The starting design was a 115-residue nanobody lying across the strands and a neighbouring helix of its target, a HicB-like antitoxin domain-containing protein from Pseudomonadota.

Target: MFLYIAIHKDAETGYGVTVPSLPGCFSYGNTLNQAIEEVKQAILFHIEGMLEDGKEPETNQPALETLITNPDYAGAQWFGIEVNIDHLTFKPERFNVSWPKYILNKVDTYVSQTHDTRSNFLAKAALERINRTEQNVGIAK

Starting design: EVQLVESGGGLVQTGDSLRLSCAASGSISDDDAMAWFRQAPGKQRELVARVVVGGRTYYADFAKVRFTISRDTAKQTVYLQMSSLRPEDTAVYYCAVVQEPDFYWGQGTQVTVSS

Here is the predicted structure of the unmutated complex.
């Protein structure tokens, strides 16, 4: 996946990196090399989070001419970077489960009231449970 | 101008939990991203977690299982709940508001985890 990044020298003697095609994706580093390496990781985590929400990342970049003339980014250095996202599967997988009807009815009632879906709620609950379990056993990976 | 005040740091023991708070004020929007960074002595400042518009959260790899970022939009306050603390988590923790492409920093709060 190809992306444009904007790099600014911060008044704090560091480098801030932002990704215009992924609003809210950013990194900071005391050196330029660290800031660029950190933004690659920030992009991977940002995209993973979008996929967990059932969203697909925009793969088309804004035109570079549009970016470099934007006054909000005055003084930015612009780079094109490549990030490997092949390990992130965008295609949903269908599978069958057998659940007690009482539990399923509770889930269906809740998602109806909160304007969610069964599939999205269950996926988030599973990830929440996995994350909580890993915190309790202190898994470092 | 954006002003950020961190609090809740201190000395704790390995395995303890700690909750950091950061109150933001000034020229800030509910749509601005907020983040926690940390910097140990002699180390580079690194992202811990961020929360963006819509309340979506993102974590550094080391924080994914042990730390939780949350935001109270009404108070313009961001929290970092840290659990299962380790000596390696010893650092100054900085709050940031990100109004892309600009970063605004608090003064930092010290977290020290003894063995």
């Amino acid at each position: 996946m190809f992306l444009y990044i904007a790099i600014h020298k911060d008044a704090e003697t560091g480098y801030g990196v932002t990704v215009p095609s992924l609003p809210g994706c950013f990194s900071y580093g005391n050196t330029l090399n660290q800031a660029i390496e950190e933004v690659k990781q920030a992009i991977l985590f940002h995209i993973e989070g979008m996929l967990e929400d059932g969203k697909e990342p925009e793969t088309n970049q804004p035109a570079l001419e549009t970016l470099i003339t934007n006054p909000d980014y005055a003084g930015a250095q612009w780079f094109g970077i490549e990030v490997n996202i092949d390990h992130l599967t965008f295609k949903p997988e269908r599978f069958n489960v057998s659940w007690p009807k009482y539990i399923l009815n509770k889930v269906d009632t809740y998602v109806s009231q909160t304007h969610d879906t069964r599939s999205n709620f269950l996926a988030k609950a599973a990830l929440e449970r996995i994350n909580r379990t890993e915190q309790n056993v202190g898994i470092a990976k | 101008e954006v002003q950020l005040v961190e609090s809740g740091g201190g000395l704790v023991q390995t395995g303890d939990s700690l909750r950091l708070s950061c109150a933001a004020s000034g020229s800030i929007s509910d749509d601005d991203a907020m983040a926690w960074f940390r910097q140990a002595p002699g180390k580079q400042r690194e992202l811990v977690a961020r929360v963006v518009v819509g309340g979506r959260t993102y974590y550094a790899d080391f924080a994914k299982v042990r730390f939780t970022i949350s935001r109270d939009t009404a108070k313009q306050t961001v929290y970092l709940q840290m659990s299962s603390l380790r000596p390696e988590d010893t650092a100054v923790y900085y709050c940031a508001v990100v109004q892309e492409p600009d970063f605004y920093w608090g003064q930092g709060t010290q977290v020290t985890v003894s063995s």

Numbering is sequential along each chain, not by an antibody scheme. The binder's Ala33, Ala35, Phe37, Arg50, Val98 and Phe103 surrounded the target's Phe26, while Phe37, Arg45, Phe103 and Trp105 covered the target's Tyr28. CDR2 met the target helix around Phe45 and His46, and CDR3 reached target His8, Asp72 and Tyr73. All structures and binding effects were computed, not measured. Each step mutated the reference, meaning the best design so far.

## Step 1

For Arg56Lys, Tyr58Phe and Pro101Met, the model expected binding to fall. The pose shifted. Lys56 added a salt bridge to target Glu52, but Phe58, lacking the hydroxyl, lost target His46, and Met101 traded target Asp72 for Ala6 and Ala76. No single mutation could be blamed.

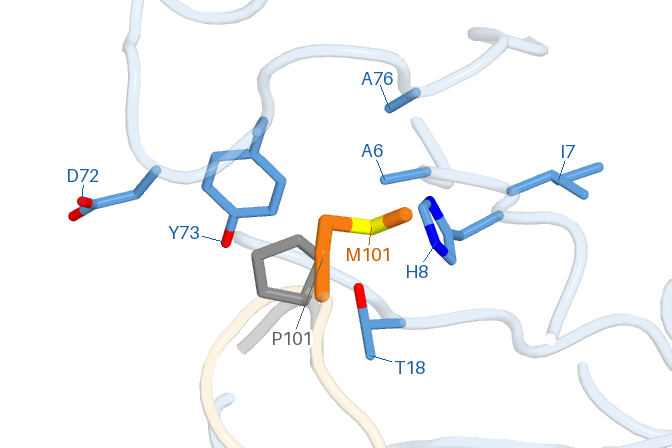
Pro101Met near target Ala6, His8 and Tyr73, with the old side chain gray, the new one orange and target residues blue. Each close-up shows one of several predicted models, with close polar atoms joined by dashes; the text goes by what most predictions agree on, which may be fewer bonds.

## Step 2

What Gly55Ile and Asp102Arg did, in the model, was boost binding. Glycine had made no steady contact, whereas Ile55 rested against target His46, plausibly burying some helix surface. In the shifted pose, binder Arg56 also reached target Phe45 and Glu48. Position 102 had no lasting contact before or after. Both mutations entered the reference.

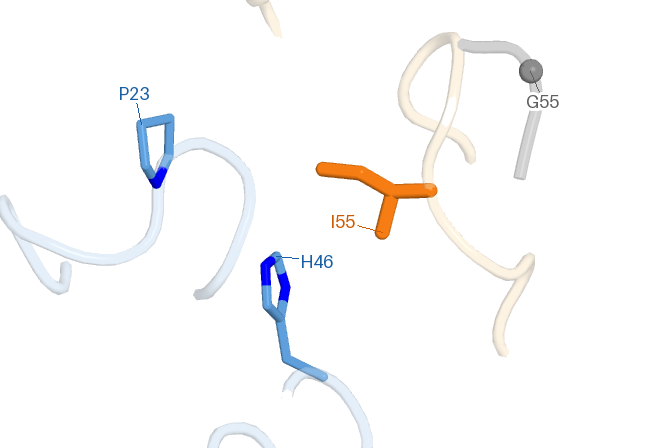
Gly55Ile near target Pro23 and His46, with the old binder laid onto the new pose.

## Step 3

The predicted binding outlook for Thr57Ser, Val98Trp and Phe103Tyr was strongly negative. The variant could not be placed reliably, so its contacts were unknown. Val98 and Phe103 had both touched target Phe26, and larger replacements may have crowded that ring.

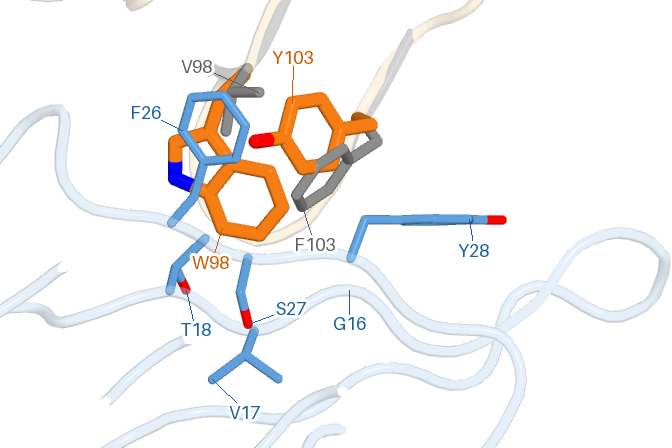
Phe103Tyr and Val98Trp near target Phe26 and Tyr28, with the variant laid onto the earlier pose.

## Step 4

Our calculations indicated that Ile55Phe, Val98Ile and Phe103Met disfavored complex formation. Each position kept its target partners: His46 for Phe55, Phe26 for Ile98, and Gly16, Phe26 and Tyr28 for Met103. The contacts did not explain why these nonpolar exchanges fared worse.

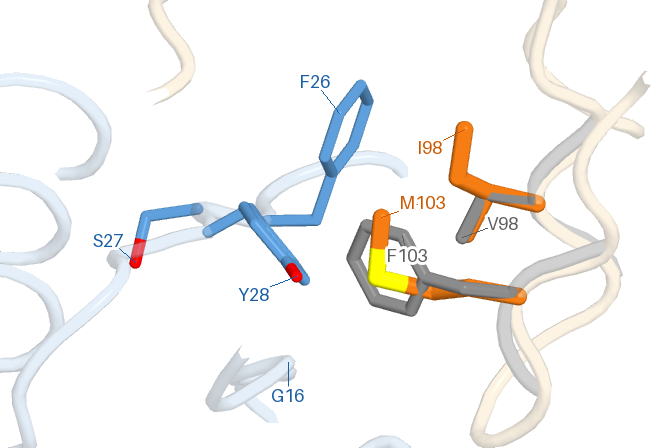
Phe103Met and Val98Ile near target Phe26 and Tyr28, with the old binder laid onto the new pose.

## Step 5

For Gly54Asp, Glu100Gln and Pro101Leu, the model expected binding to rise. Proline had touched target His8, Asp72 and Tyr73. Leucine spread over a largely nonpolar target patch of Ala6, Thr18, Pro20, Tyr73 and Trp78, and its backbone hydrogen-bonded to His8. Position 100 left target Thr18 and Gly24 for Asp72, perhaps an easier neighbour for an uncharged amide. Asp54 only grazed the target. All three were carried forward.

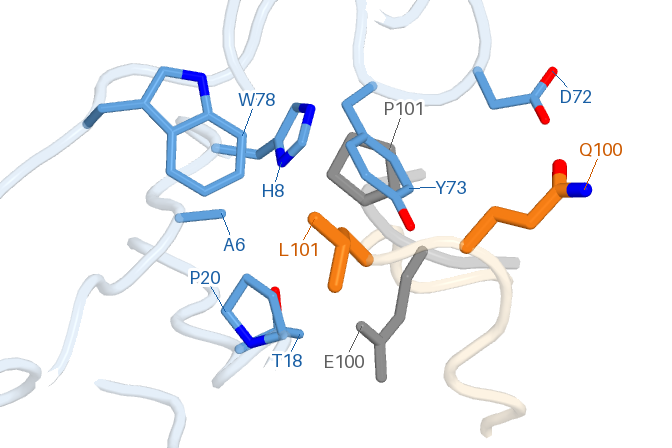
Pro101Leu and Glu100Gln near target Thr18, Asp72, Tyr73 and Trp78.

## Step 6

What Arg56Pro and Leu101Glu did was reduce predicted binding. Proline gave up arginine's salt bridges to target Glu48 and Glu52. Glu101 hydrogen-bonded to target Thr18 but lost Ala6, Pro20 and Trp78, suggesting that a carboxylate suited this patch poorly.

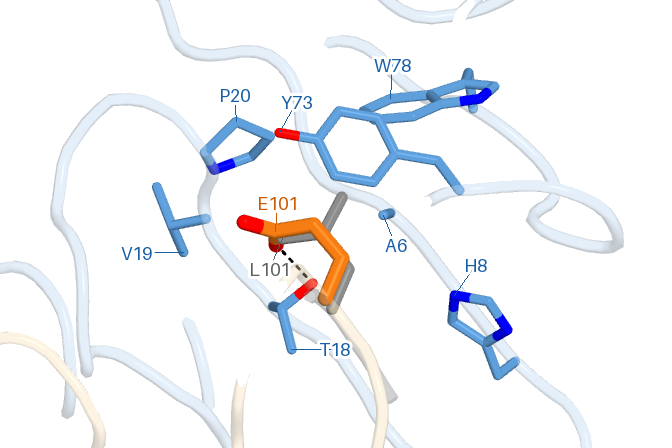
Leu101Glu near target Ala6, Thr18, Pro20 and Trp78.

## Step 7

With Arg56Pro, Val98Leu and Leu101Glu, the computed outlook for binding was sharply negative. Only Val98Leu distinguished this from step 6, implicating it in the larger drop. Leu98 reached target Thr18 as well as Phe26, but CDR1 lost contacts with target Pro23, Gly24 and Phe26, as though the longer side chain had propped it away.

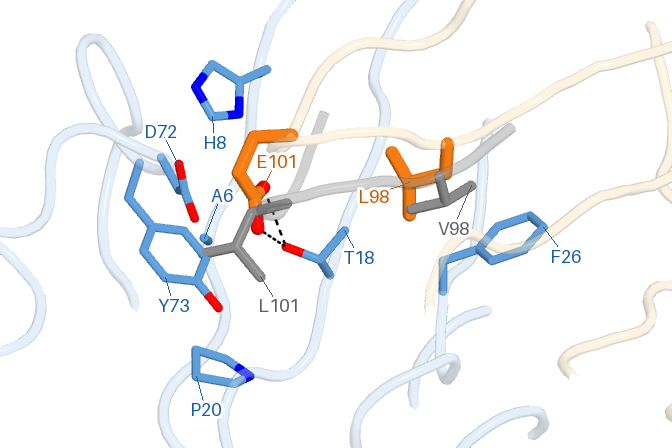
Leu101Glu and Val98Leu near target Thr18, Phe26 and Tyr73.

## Step 8

Our calculations indicated that Tyr58Lys, Arg102Phe and Phe103Trp strongly disfavored complex formation. In the reference, Arg102 now touched target His8 and hydrogen-bonded to the backbone of Ala74; phenylalanine met target Asp72 instead. Lys58 and Trp103 kept their predecessors' partners, but binder Leu101 lost its hold on target His8, Thr18 and Pro20. The bulky rings may have displaced CDR3.

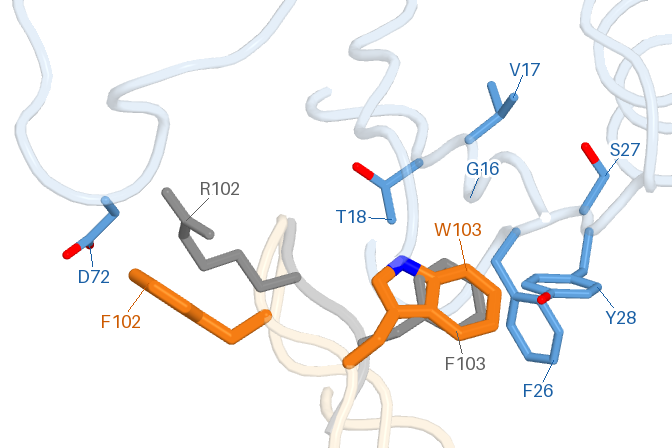
Phe103Trp and Arg102Phe near target Phe26, Tyr28 and Asp72.

## Step 9

For Val98Gly and Arg102Tyr, the model expected binding to fall steeply. Gly98 scarcely reached target Phe26, and Tyr102 replaced arginine's contacts with a glancing approach to target Asp72 and Ala74. Binder Ile55 also left target His46. Removing valine's side chain possibly opened a gap at the centre of the interface.

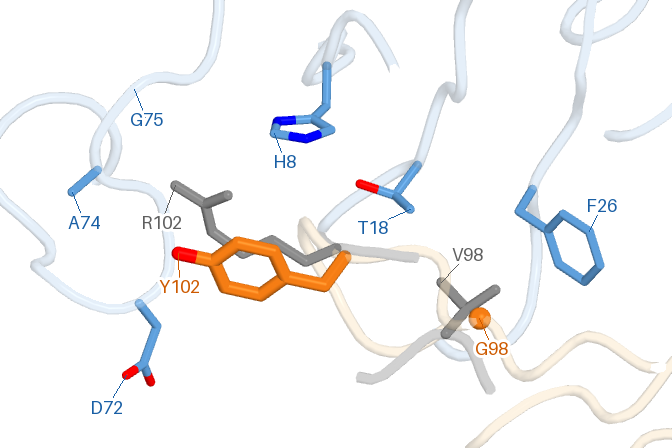
Arg102Tyr and Val98Gly near target His8, Phe26 and Ala74.

## Step 10

The modelled effect of Val98Met, Gln100Asn and Arg102Leu was to reduce binding. Met98 extended beyond target Phe26 to Thr18 and Gly24. The shorter Asn100, however, hardly reached target Asp72, and Leu102 lacked arginine's hydrogen bond to target Ala74. These losses may have outweighed any added packing.

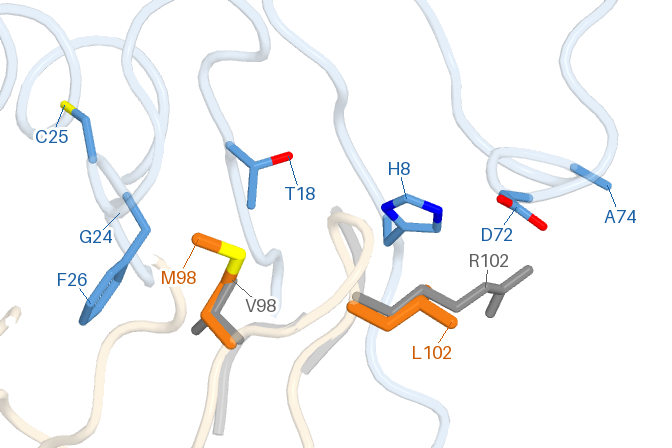
Arg102Leu and Val98Met near target His8, Thr18, Gly24 and Phe26.

## Step 11

The predicted outlook for Arg56Lys and Phe103Tyr was much weaker binding. Lys56 kept the salt bridge to target Glu52 but lost the one to Glu48. Tyr103 added hydrogen bonds to the target backbone at Val17 and Ser27, while binder Ala35 and Leu47 came off target Phe26. Accommodating the hydroxyl may have cost more than its bonds returned.

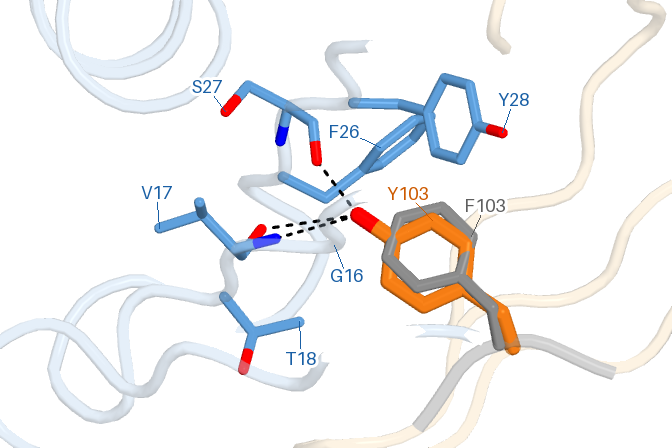
Phe103Tyr near target Val17, Phe26, Ser27 and Tyr28.

## Step 12

Our calculations indicated that Ala35Leu, Ile55Ser and Gln100Asn disfavored the complex. Small, polar Ser55 lost target His46, and Asn100 again fell short of target Asp72. Leu35 still touched target Phe26, but the pose shifted and binder Phe37 left that ring, possibly through crowding.

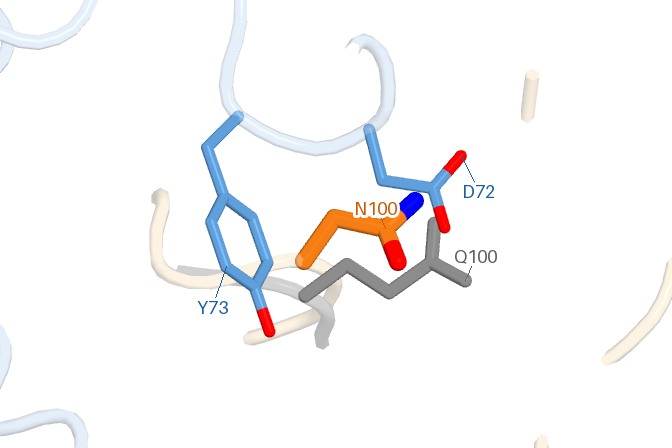
Gln100Asn near target Asp72 and Tyr73.

## Step 13

For Val52Ile and Leu101Pro, the model expected binding to hold about level. Ile52 stayed on target Gly24. Pro101 returned to target His8, Asp72 and Tyr73, while binder Gln100 gained hydrogen bonds to target Pro20 and Tyr73, perhaps compensating for leucine's packing. This cautioned against crediting step 5 to leucine alone. The reference was unchanged.

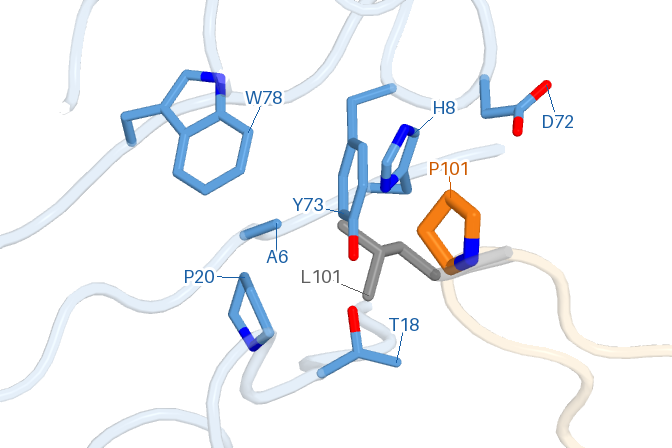
Leu101Pro near target His8, Pro20, Asp72 and Tyr73.

## Step 14

What Asp31Val, Asp54Glu and Ile55Leu did was greatly reduce predicted binding. Val31 lost target Pro23, although Glu54 gained a salt bridge to target Lys55 and Leu55 touched target Met50 as well as His46. Elsewhere, binder Leu47 left target Phe26 and binder Arg102 left target His8. These mixed changes did not account for so large a drop.

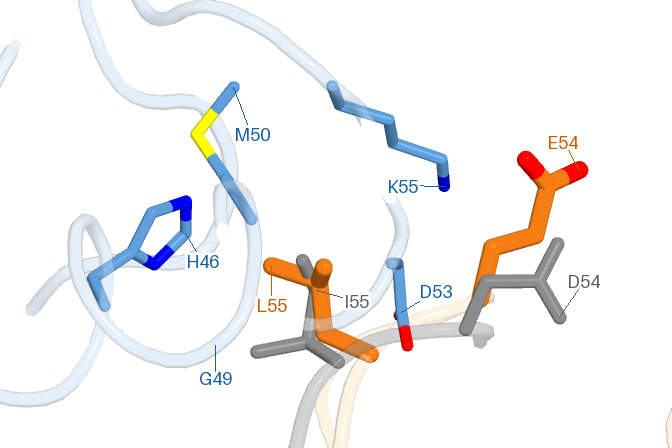
Ile55Leu and Asp54Glu near target His46, Met50 and Lys55, with the old binder laid onto the new pose.

## Step 15

The computed binding outlook for Arg50Phe, Val52Leu and Arg102Gly was negative. Phe50 kept target Phe26 and added Phe45, but binder Ala35 and Phe37 lost Phe26, suggesting that the new ring disturbed its neighbours. Leu52 stayed on target Gly24, and Gly102 only brushed target His8.

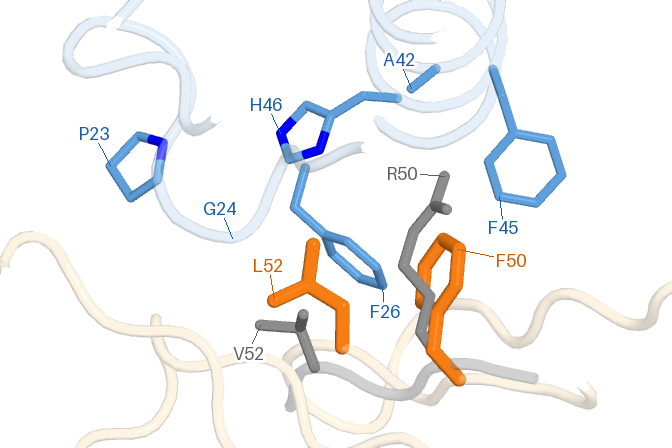
Arg50Phe and Val52Leu near target Gly24, Phe26 and Phe45.

## Step 16

Our calculations indicated that Asp54Gly and Arg102Pro were roughly neutral toward complex formation. Position 54 remained peripheral. Pro102 kept target His8 without the hydrogen bond to Ala74, and binder Leu101 repacked against target Ile7, His8 and Gly16. Neither the aspartate nor that bond seemed essential, and the reference stood.

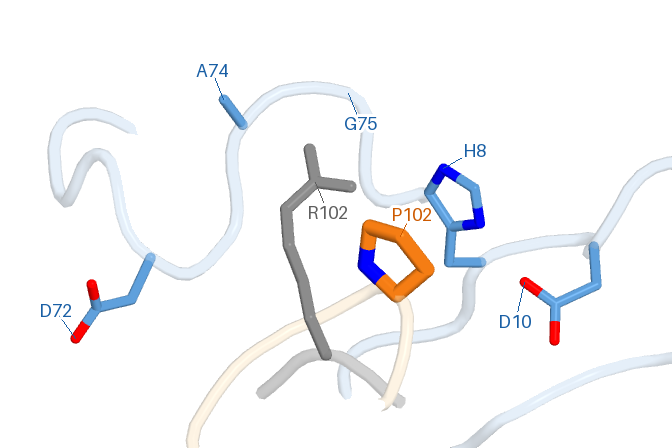
Arg102Pro near target His8, Asp72 and Ala74.

## Step 17

For Val53Lys, Arg56Pro and Phe103Leu, the model expected binding to rise. Lys53, like valine, made no steady contact. Pro56 lost the salt bridges and kept only target Gly49, while Leu103 kept target Phe26 but released Gly16 and Tyr28. Binder Ile55, however, gained target Phe45, and the Leu101 backbone hydrogen-bonded to target Thr18. A stiffer CDR2 or a smaller residue at 103 may have improved the fit, though the contacts did not settle this. All three joined the reference.

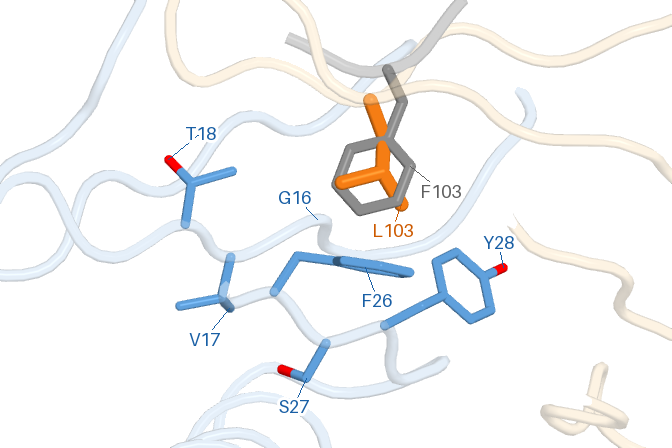
Phe103Leu near target Gly16, Phe26 and Tyr28.

## Step 18

What Gln100Gly, Leu101Ala and Arg102Pro did, by calculation, was reduce binding. Gly100 and Ala101 made backbone hydrogen bonds to target Thr18 and Asp72, respectively, and Pro102 stayed on target His8. Alanine also touched His8 but left leucine's nonpolar patch uncovered, a plausible cost.

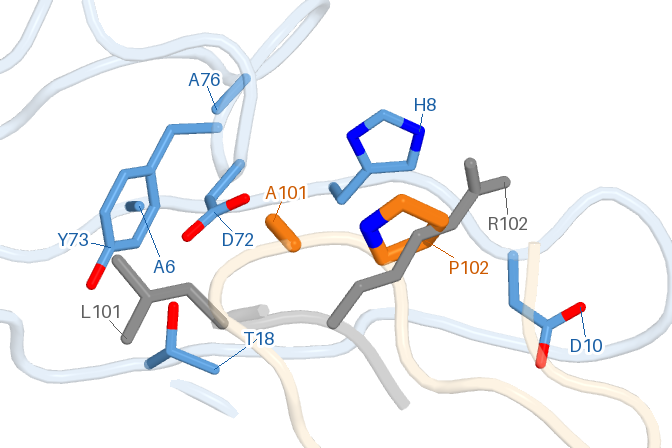
Leu101Ala and Arg102Pro near target Ala6, His8, Thr18 and Tyr73.

## What the predictions favored

The best design came from step 17 and was predicted to bind far better than the start, with a confidently modelled interface. It carried Val53Lys, Gly54Asp, Gly55Ile, Arg56Pro, Glu100Gln, Pro101Leu, Asp102Arg and Phe103Leu.

Final design: EVQLVESGGGLVQTGDSLRLSCAASGSISDDDAMAWFRQAPGKQRELVARVVKDIPTYYADFAKVRFTISRDTAKQTVYLQMSSLRPEDTAVYYCAVVQQLRLYWGQGTQVTVSS

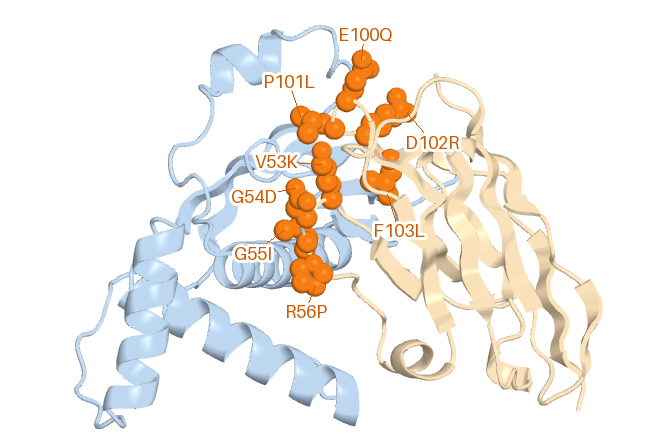
The final complex, with the target pale blue, the binder pale orange and side chains that differ from the start as orange spheres.

Because mutations came in groups, preferences at single positions are inferences. The predictions favored a close fit around target Phe26, supplied by binder Ala33, Ala35, Phe37, Arg50, Val98 and Leu103, with binder Phe37, Arg45 and Trp105 covering target Tyr28. Every variant that replaced Val98 fared worse, whether the substitute was larger or smaller. Leucine or phenylalanine suited position 103, whereas tyrosine and tryptophan appeared only in much poorer designs.

On either side of this core, the predictions favored branched nonpolar side chains: Ile55 against target Phe45, His46 and Met50, and Leu101 in the patch around target Tyr73 and Trp78, although proline was tolerated there. Glutamine at 100 fared better than shorter residues, and arginine or proline at 102 suited target His8. The salt bridges from binder position 56 were dispensable.

The predictions argued against glutamate or alanine at 101, aromatic rings at 102, serine at 55 and extra bulk around target Phe26. Added hydrogen bonds and salt bridges did not rescue designs that lost packing on that ring.